Biochemist: A phenylalanine stands out from a helix in the middle of this site, ringed by charged and polar side chains. What protein is it part of, and what is set against it?

Structural biologist: The target is gluconokinase from Kordiimonadales, possibly one domain of it, and the binder is a 74-residue minibinder. Every structure and every verdict on binding here comes from computation, with no measurement behind it.

Biochemist: So the target reads: MAVSVVVIGVCGSGKSTLGKGLARALRLNFVEGDDLHPQSNLEKMSSGQPLNDEDRFGFLSNVGFVLSEHKKAGVVVSCSALKKKYRNLLRLHDESVVFVLAELEESVLRERLMRRKGHFMSEKMLDSQLEIFERPTEDESVIFVDGHLGPDDQVRDILAKLAYDRSRCNADLNGPEI

And the starting binder reads: QNDLDFTSPENQRALRQYPVSVRAFYYLFGSGDSDDGEELTPEQLARKAKRVLKRLFKDSPFVQRLIERRYGHL

Predicted starting complex, target first:
């Protein structure tokens, strides 16, 4: 049985780097979630307009299409999915999806963002994301990993946790048919 | 599973007849009104969800084919 993984979290948490590393280790395709926005969402975001509910539905549906189309092989997708209801919408498309969250303290996230060009805008983005962020609860299928670890160590930890969880269900992570 | 609660049991039952993305649409907008303040039926929500997806992804032939594969009967 193949597994798909969605790497979640706020800006500065390293979703794309971790997602790419995890996809390589699992021998799965990696999909950058930000590429799944309809063009009109990209235009709104570039002009500073907020996304409305239909815009979010469009985006989340396309992430869901990716999950559904890769159900047999598995896929790794980066997607903030900051609210429980967003994660639950993705679960409607793939009930067995595993979310992965690399955790960092807010102060560390701010420090990392402040060292980058354009840090003022990145810090405002982090503020808005933290305001709406709903940390996954025990009843969600989420793997937490220490965000202070280097990417390779994060991947190793996640793989170990995936193997443990799947040992209770005869997990197969060796890459299904492509 | 326990997070698949929609606005009412009747609507949840009716929505199971439709593709997953329609159920997701209802989950996001289930207690929301139409532009005119009307509560939409599950079928009207399904048709609206299809129209919204086709409009938003009009420039993606790949996504258009996925939409038609899953919602072409609506």
């Amino acid at each position: 049985m193949a597994v798909s993984v969605v790497v979640i979290g706020v800006c500065g948490s390293g979703k794309s780097t971790l997602g790419k590393g995890l996809a390589r280790a699992l021998r799965l395709n990696f999909v950058e979630g930000d590429d799944l926005h309809p063009q009109s969402n990209l235009e709104k975001m570039s002009s500073g307009q907020p996304l409305n509910d239909e815009d979010r539905f469009g985006f989340l549906s396309n992430v869901g299409f990716v999950l559904s189309e890769h159900k047999k092989a598995g896929v790794v997708v980066s997607c903030s999915a900051l609210k429980k209801k967003y994660r639950n919408l993705l679960r409607l498309h793939d009930e067995s999806v595993v979310f992965v969250l690399a955790e960092l303290e807010e102060s560390v996230l701010r420090e990392r963002l402040m060292r980058r060009k354009g840090h003022f805008m990145s810090e405002k983005m982090l503020d808005s994301q933290l305001e709406i962020f709903e940390r996954p609860t025990e009843d969600e299928s989420v793997i937490f990993v220490d965000g202070h670890l280097g990417p390779d160590d994060q991947v190793r930890d996640i793989l170990a946790k995936l193997a443990y969880d799947r040992s209770r269900c005869n997990a197969d992570l060796n890459g299904p048919e492509i | 599973q326990n997070d698949l609660d929609f606005t009412s049991p009747e609507n949840q039952r009716a929505l199971r007849q439709y593709p997953v993305s329609v159920r997701a649409f209802y989950y996001l907008f289930g207690s929301g009104d139409s532009d005119d303040g009307e509560e939409l039926t599950p079928e009207q929500l399904a048709r609206k969800a299809k129209r919204v997806l086709k409009r938003l992804f009009k420039d993606s032939p790949f996504v258009q084919r996925l939409i038609e594969r899953r919602y072409g009967h609506l």

The first round makes the replacement V63A in the binder. How does it fare?

Structural biologist: It is expected to hurt. Val63, in the binder's third helix, rests against target Phe65, and with alanine there the complex cannot be placed reliably. A lone methyl group probably covers too little of the ring. The starting sequence remains the working design.

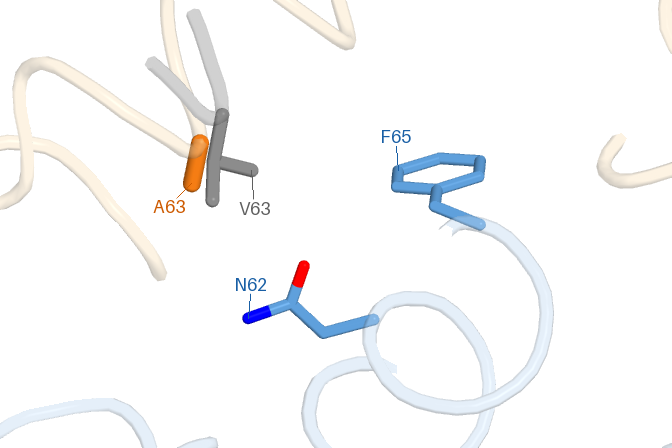
V63A near target Asn62 and Phe65, with the old side chain gray, the new one orange and target residues blue. Here and below, any dashes link polar atoms that lie close in one sampled model; the discussion ignores those that don't recur across predictions.

Biochemist: What about V20T, in the first helix?

Structural biologist: That variant is expected to be a much stronger binder, and it becomes the working design. Threonine lies against target Leu92 and His93 just as valine does. It keeps the branched shape and adds a hydroxyl, which may suit a partly polar spot beside a histidine. Elsewhere, binder Tyr27 gains a hydrogen bond to target Asn88 and binder Leu4 reaches target Arg91, while binder Ala49 leaves target Phe57 and binder Arg70 loses its hydrogen bond to target Ser68. The gain may therefore reflect how the whole binder settles.

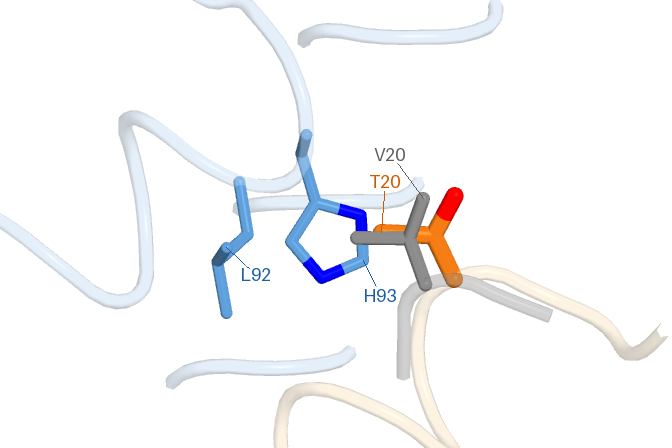
V20T beside target Leu92 and His93.

Biochemist: Round three is V63A again, now with Thr20 present.

Structural biologist: Here it is predicted to be strongly deleterious. The contact between Val63 and target Phe65 again gives way to an uncertain binding mode. Both backgrounds suggest that this arrangement needs more nonpolar bulk than alanine offers.

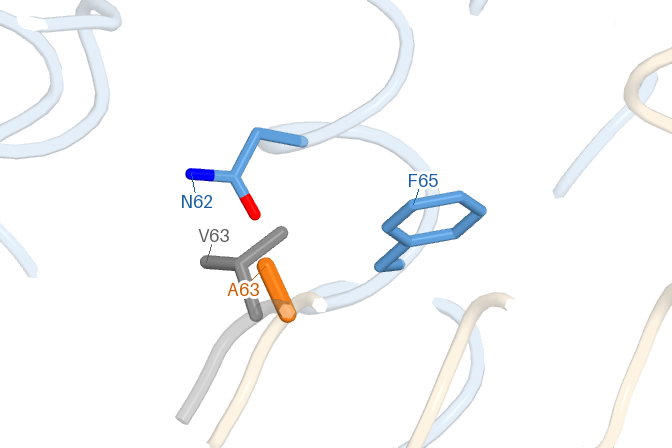
V63A with target Asn62 and Phe65.

Biochemist: And F57L, at the binder's own Phe57?

Structural biologist: It is expected to hurt badly. This second-helix ring lies against target Pro38, Gly58 and Asn62, and the leucine variant has no dependable placement. Glycine leaves room for a flat ring to approach the backbone, a fit that branched leucine may not reproduce.

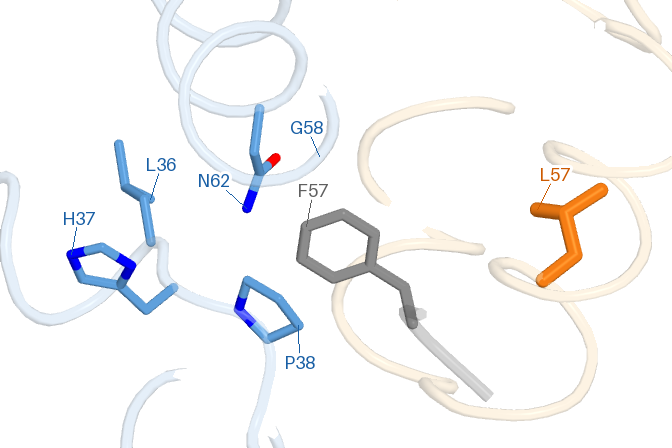
F57L laid onto the earlier pose, with target Leu36, His37, Pro38, Gly58 and Asn62.

Biochemist: Next is V52N, in the same helix.

Structural biologist: The variant is far inferior by the score. Binder Val52 touches target Glu54 and Phe57, whereas asparagine leaves the docking in doubt. An amide is costly to strip of water and a poor helix former, and either could matter next to that aromatic ring.

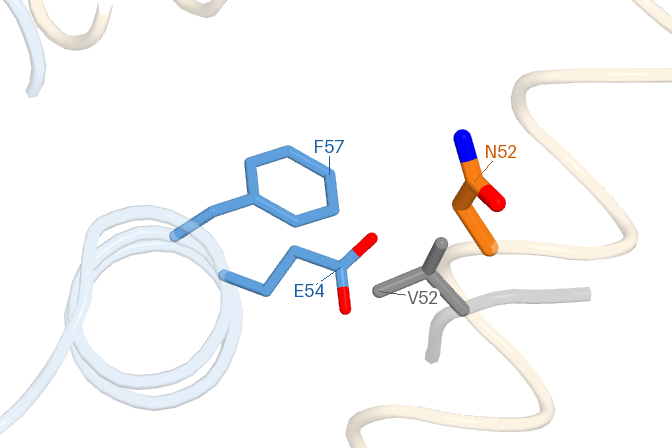
V52N laid onto the earlier pose, with target Glu54 and Phe57.

Biochemist: What does L66H do in the third helix?

Structural biologist: It is predicted to be harmful. Binder Leu66 leans on target Phe65 and Glu69; histidine keeps the first contact and hydrogen-bonds to the glutamate. Binder Phe62 and Ala49 pick up contacts, while binder Leu4 and Arg23 lose theirs with target Arg91 and Leu92. The new hydrogen bond perhaps fails to repay the loss of leucine's greasy surface.

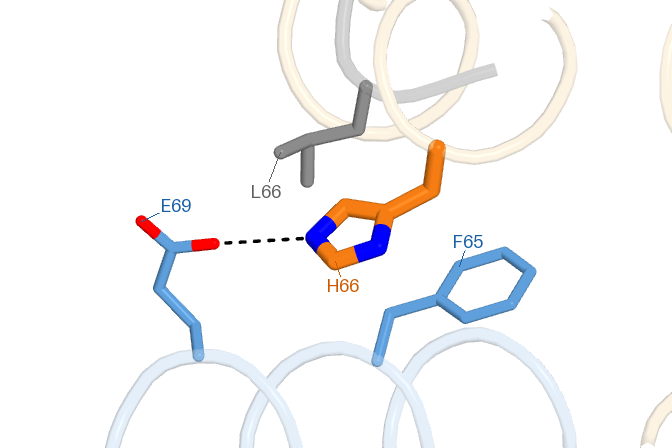
L66H beside target Phe65 and Glu69.

Biochemist: Round seven returns to binder position 57 with F57W.

Structural biologist: A much weaker binder is expected. The fit against target Pro38, Gly58 and Asn62 is replaced by no reliable pose. Since leucine also fares poorly, I infer that shape matters here, and that being hydrophobic or aromatic is not enough.

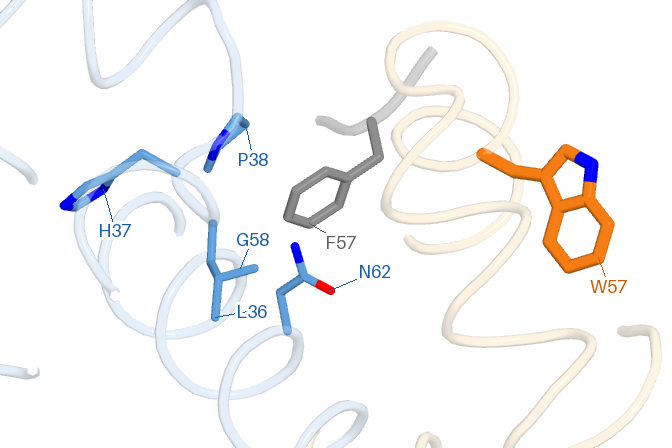
F57W laid onto the earlier pose, with target Leu36, His37, Pro38, Gly58 and Asn62.

Biochemist: How about L4K, in the binder's opening loop?

Structural biologist: That replacement is predicted to be very harmful. Leu4 nestles against target Asn88, Arg91 and Leu92, but lysine finds no lasting partner, and binder Phe6 comes off Leu92 too. A positive charge is plausibly unwelcome beside an arginine and a leucine.

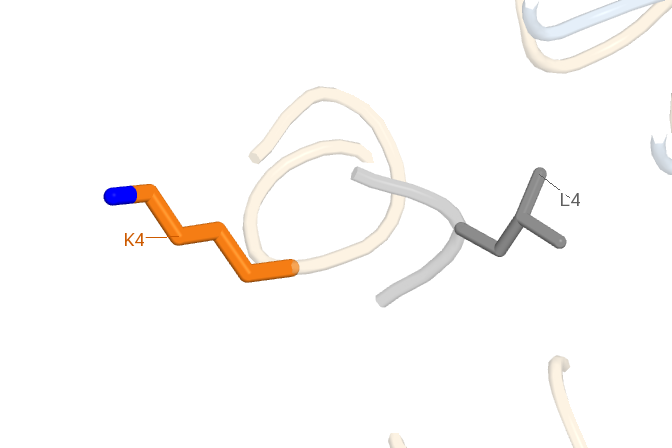
L4K, with the old binder laid onto the new pose and no target residue near enough to draw.

Biochemist: And F6M, in that same loop?

Structural biologist: It too is expected to hurt greatly. Phe6 touches target Leu92, and methionine makes no consistent contact. Binder Leu4 also leaves target Arg91, and the bond from binder Tyr27 to target Asn88 disappears. The rigid ring may organize this corner better than a flexible chain.

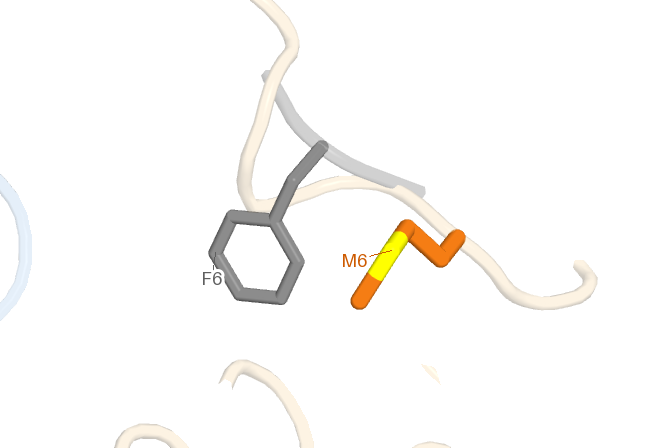
F6M, with the old binder laid onto the new pose and no target residue near enough to draw.

Biochemist: Round ten is N2W.

Structural biologist: By the score, it is far inferior. Neither asparagine nor tryptophan holds on to the target from this loop position, though binder Leu4 loses target Arg91 and Leu92. The bulky ring might disturb the loop, but no direct contact explains the result.

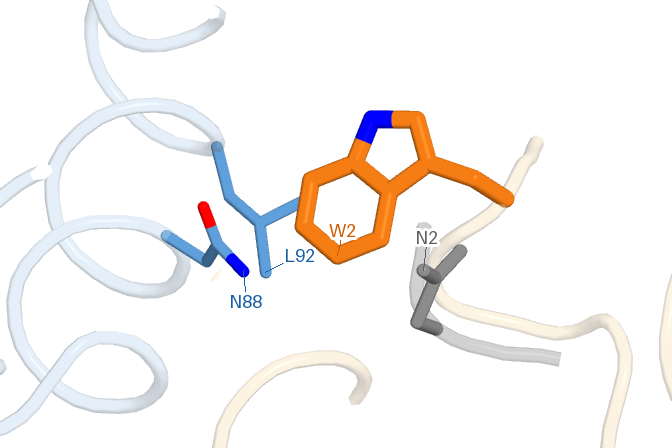
N2W, with the old binder laid onto the new pose, and target Asn88 and Leu92.

Biochemist: What happens with R69Y, in the third helix?

Structural biologist: The prediction is strongly deleterious. Binder Arg69 forms a salt bridge with target Glu69, and with tyrosine the binder's position becomes uncertain. Losing the charge that complements this acidic end of the site is a likely cause. The working design still carries only V20T.

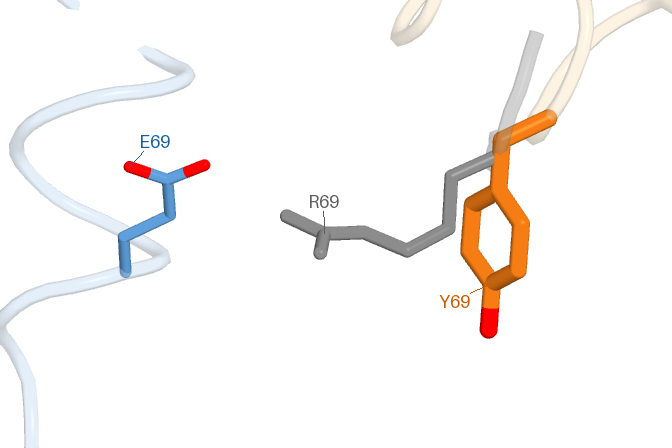
R69Y opposite target Glu69.

Biochemist: Then comes Y71F, also in that helix.

Structural biologist: It is predicted to be beneficial and joins the working design. Removing the hydroxyl changes no direct interaction, since neither ring stays in touch with the target. Binder Asp3 moves away from the like charge of target Asp139, but that also happens in several weaker variants. Binder Leu4 even loses target Arg91, and binder Phe6 loses target Leu92, so those contacts are not indispensable. The interface does not explain this gain.

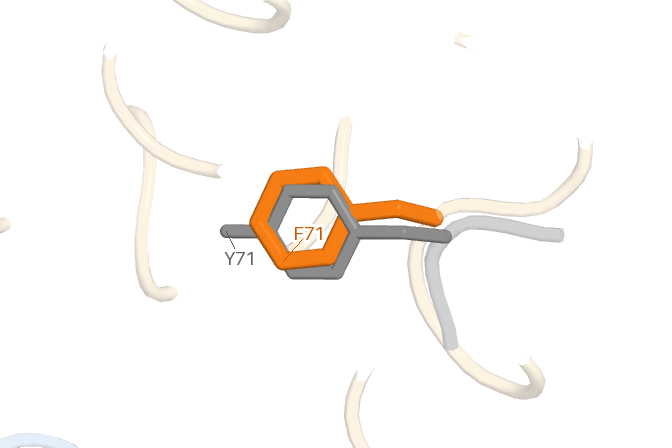
Y71F, with no target residue near enough to draw.

Biochemist: Round thirteen pairs R23K with L28E, both in the first helix.

Structural biologist: Together they are expected to hurt severely. Binder Arg23 lies on target Leu92, and binder Leu28 sits among target Phe57, Lys85 and Leu89. The double variant has no trustworthy pose. I suspect the cost of burying a carboxylate against Phe57 and Leu89, but neither replacement is seen alone.

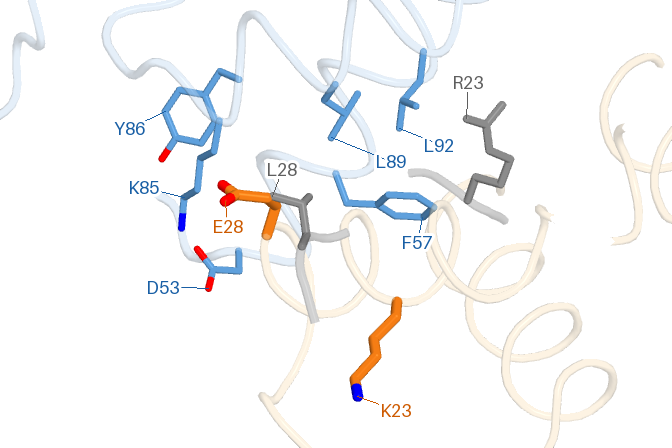
L28E and R23K laid onto the earlier pose, with target Asp53, Phe57, Lys85, Tyr86, Leu89 and Leu92.

Biochemist: And P19K together with R55K?

Structural biologist: This variant is expected to be a stronger binder, so both replacements enter the working design. Position 19, in the first helix, has no stable target contact as proline or lysine. In the second helix, Arg55's salt bridge with target Glu54 gives way to a hydrogen bond from Lys55 to target Ser40.

The pose also shifts. Binder Arg13 now pairs with target Glu69, and binder Gln17 hydrogen-bonds to that glutamate while resting on target Phe65. Binder Ser21 leaves target Phe57 and Ser61, and binder Leu56 leaves target Pro38. The new seating may account for the gain, but I cannot divide the credit between the two lysines.

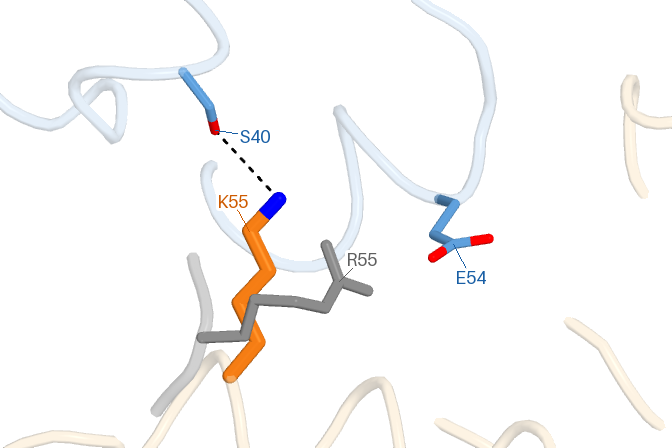
R55K with target Ser40 and Glu54.

Biochemist: What of F25Y with S34E?

Structural biologist: The pair is predicted to be neutral and is not kept. In the first helix, Tyr25 meets target Phe57 as phenylalanine does. Loop residue Ser34 only grazes target Asp53 and Lys85, and glutamate has no persistent contact. Binder Asp35 loses its salt bridges to target Lys83 and Lys85 and its backbone bond to target Asp53, while binder Leu56 gains target Phe57. These changes may offset one another.

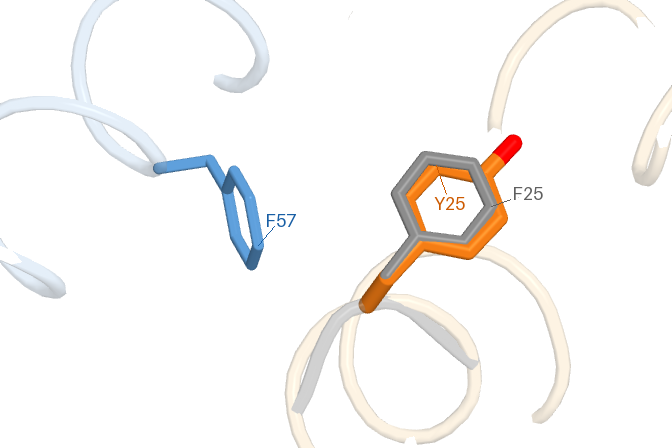
F25Y against target Phe57.

Biochemist: Round sixteen is R13K, in the first helix.

Structural biologist: It is predicted to be harmless, with no real gain, so arginine stays. Lysine preserves the salt bridge to target Glu69, and binder Asp36 adds a hydrogen bond to the backbone of target Glu54. The charge appears to matter more than which side chain carries it.

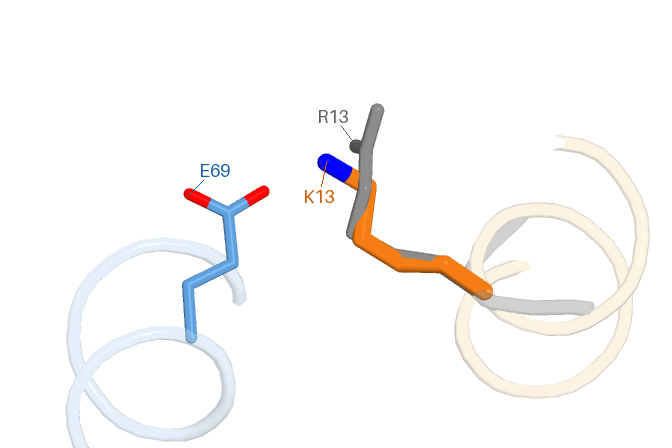
R13K opposite target Glu69.

Biochemist: And Q17H, one turn along?

Structural biologist: By the score it is about level, and the working design keeps glutamine. Both side chains lie on target Phe65 and hydrogen-bond to target Glu69, and the same extra bond from binder Asp36 appears. Either seems able to offer a flat face with a hydrogen-bond donor.

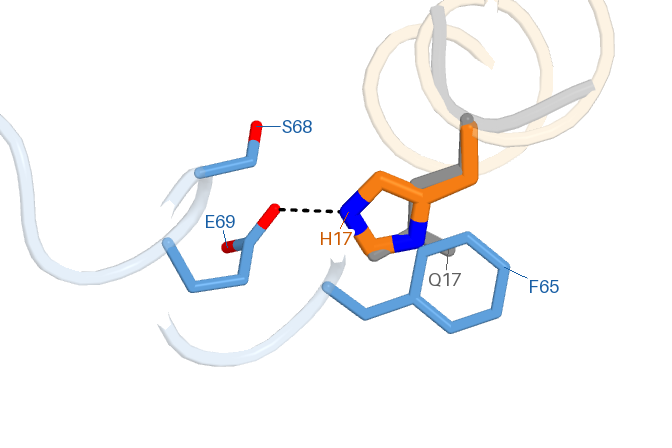
Q17H with target Phe65, Ser68 and Glu69.

Biochemist: Which design comes out best overall?

Structural biologist: The one carrying V20T, Y71F, P19K and R55K. It has a confidently modelled interface and is expected to be a much stronger binder than the start. Its sequence is: QNDLDFTSPENQRALRQYKTSVRAFYYLFGSGDSDDGEELTPEQLARKAKRVLKKLFKDSPFVQRLIERRFGHL

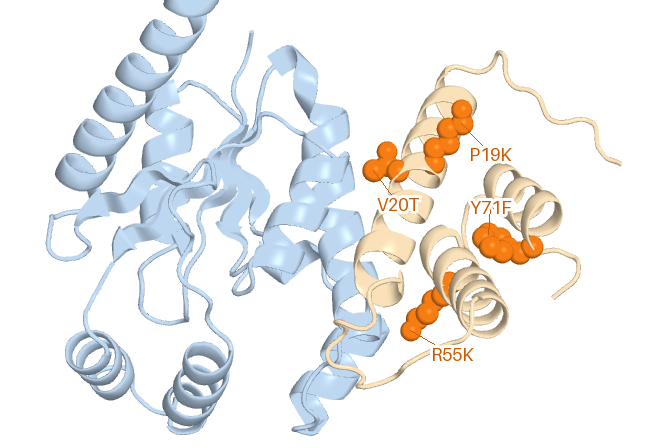
The final complex, with the target pale blue, the binder pale orange and the side chains that differ from the start as orange spheres.

Biochemist: So what does this target want from a binder?

Structural biologist: The predictions favor a nonpolar center. Binder Phe25, Leu28, Phe29, Val52 and Leu53 surround target Phe57, binder Ala24 and Leu28 cover target Leu89, and binder Leu56 and Phe57 meet target Phe65. Threonine is preferred to valine at binder position 20, beside target Leu92 and His93.

Around the rim, they favor complementary polar groups. Target Glu69 takes a positive charge from binder position 13 and a hydrogen-bond donor from position 17. Binder Arg51 pairs with target Glu54, binder Lys55 bonds to target Ser40, and binder Tyr27 bonds to target Asn88. Binder Asp35 faces target Arg56, Lys83 and Lys85, although a variant lacking its two lysine bridges comes out level.

They argue against polar or charged groups in the center, as at binder position 52 and probably 28, and against swapping binder Phe57 for leucine or tryptophan. In the earlier pose they also disfavor shrinking binder Val63, making Leu66 polar, removing Arg69's charge or disturbing the opening loop. Those residues lie outside the final interface, so their predicted value may depend on how the binder sits.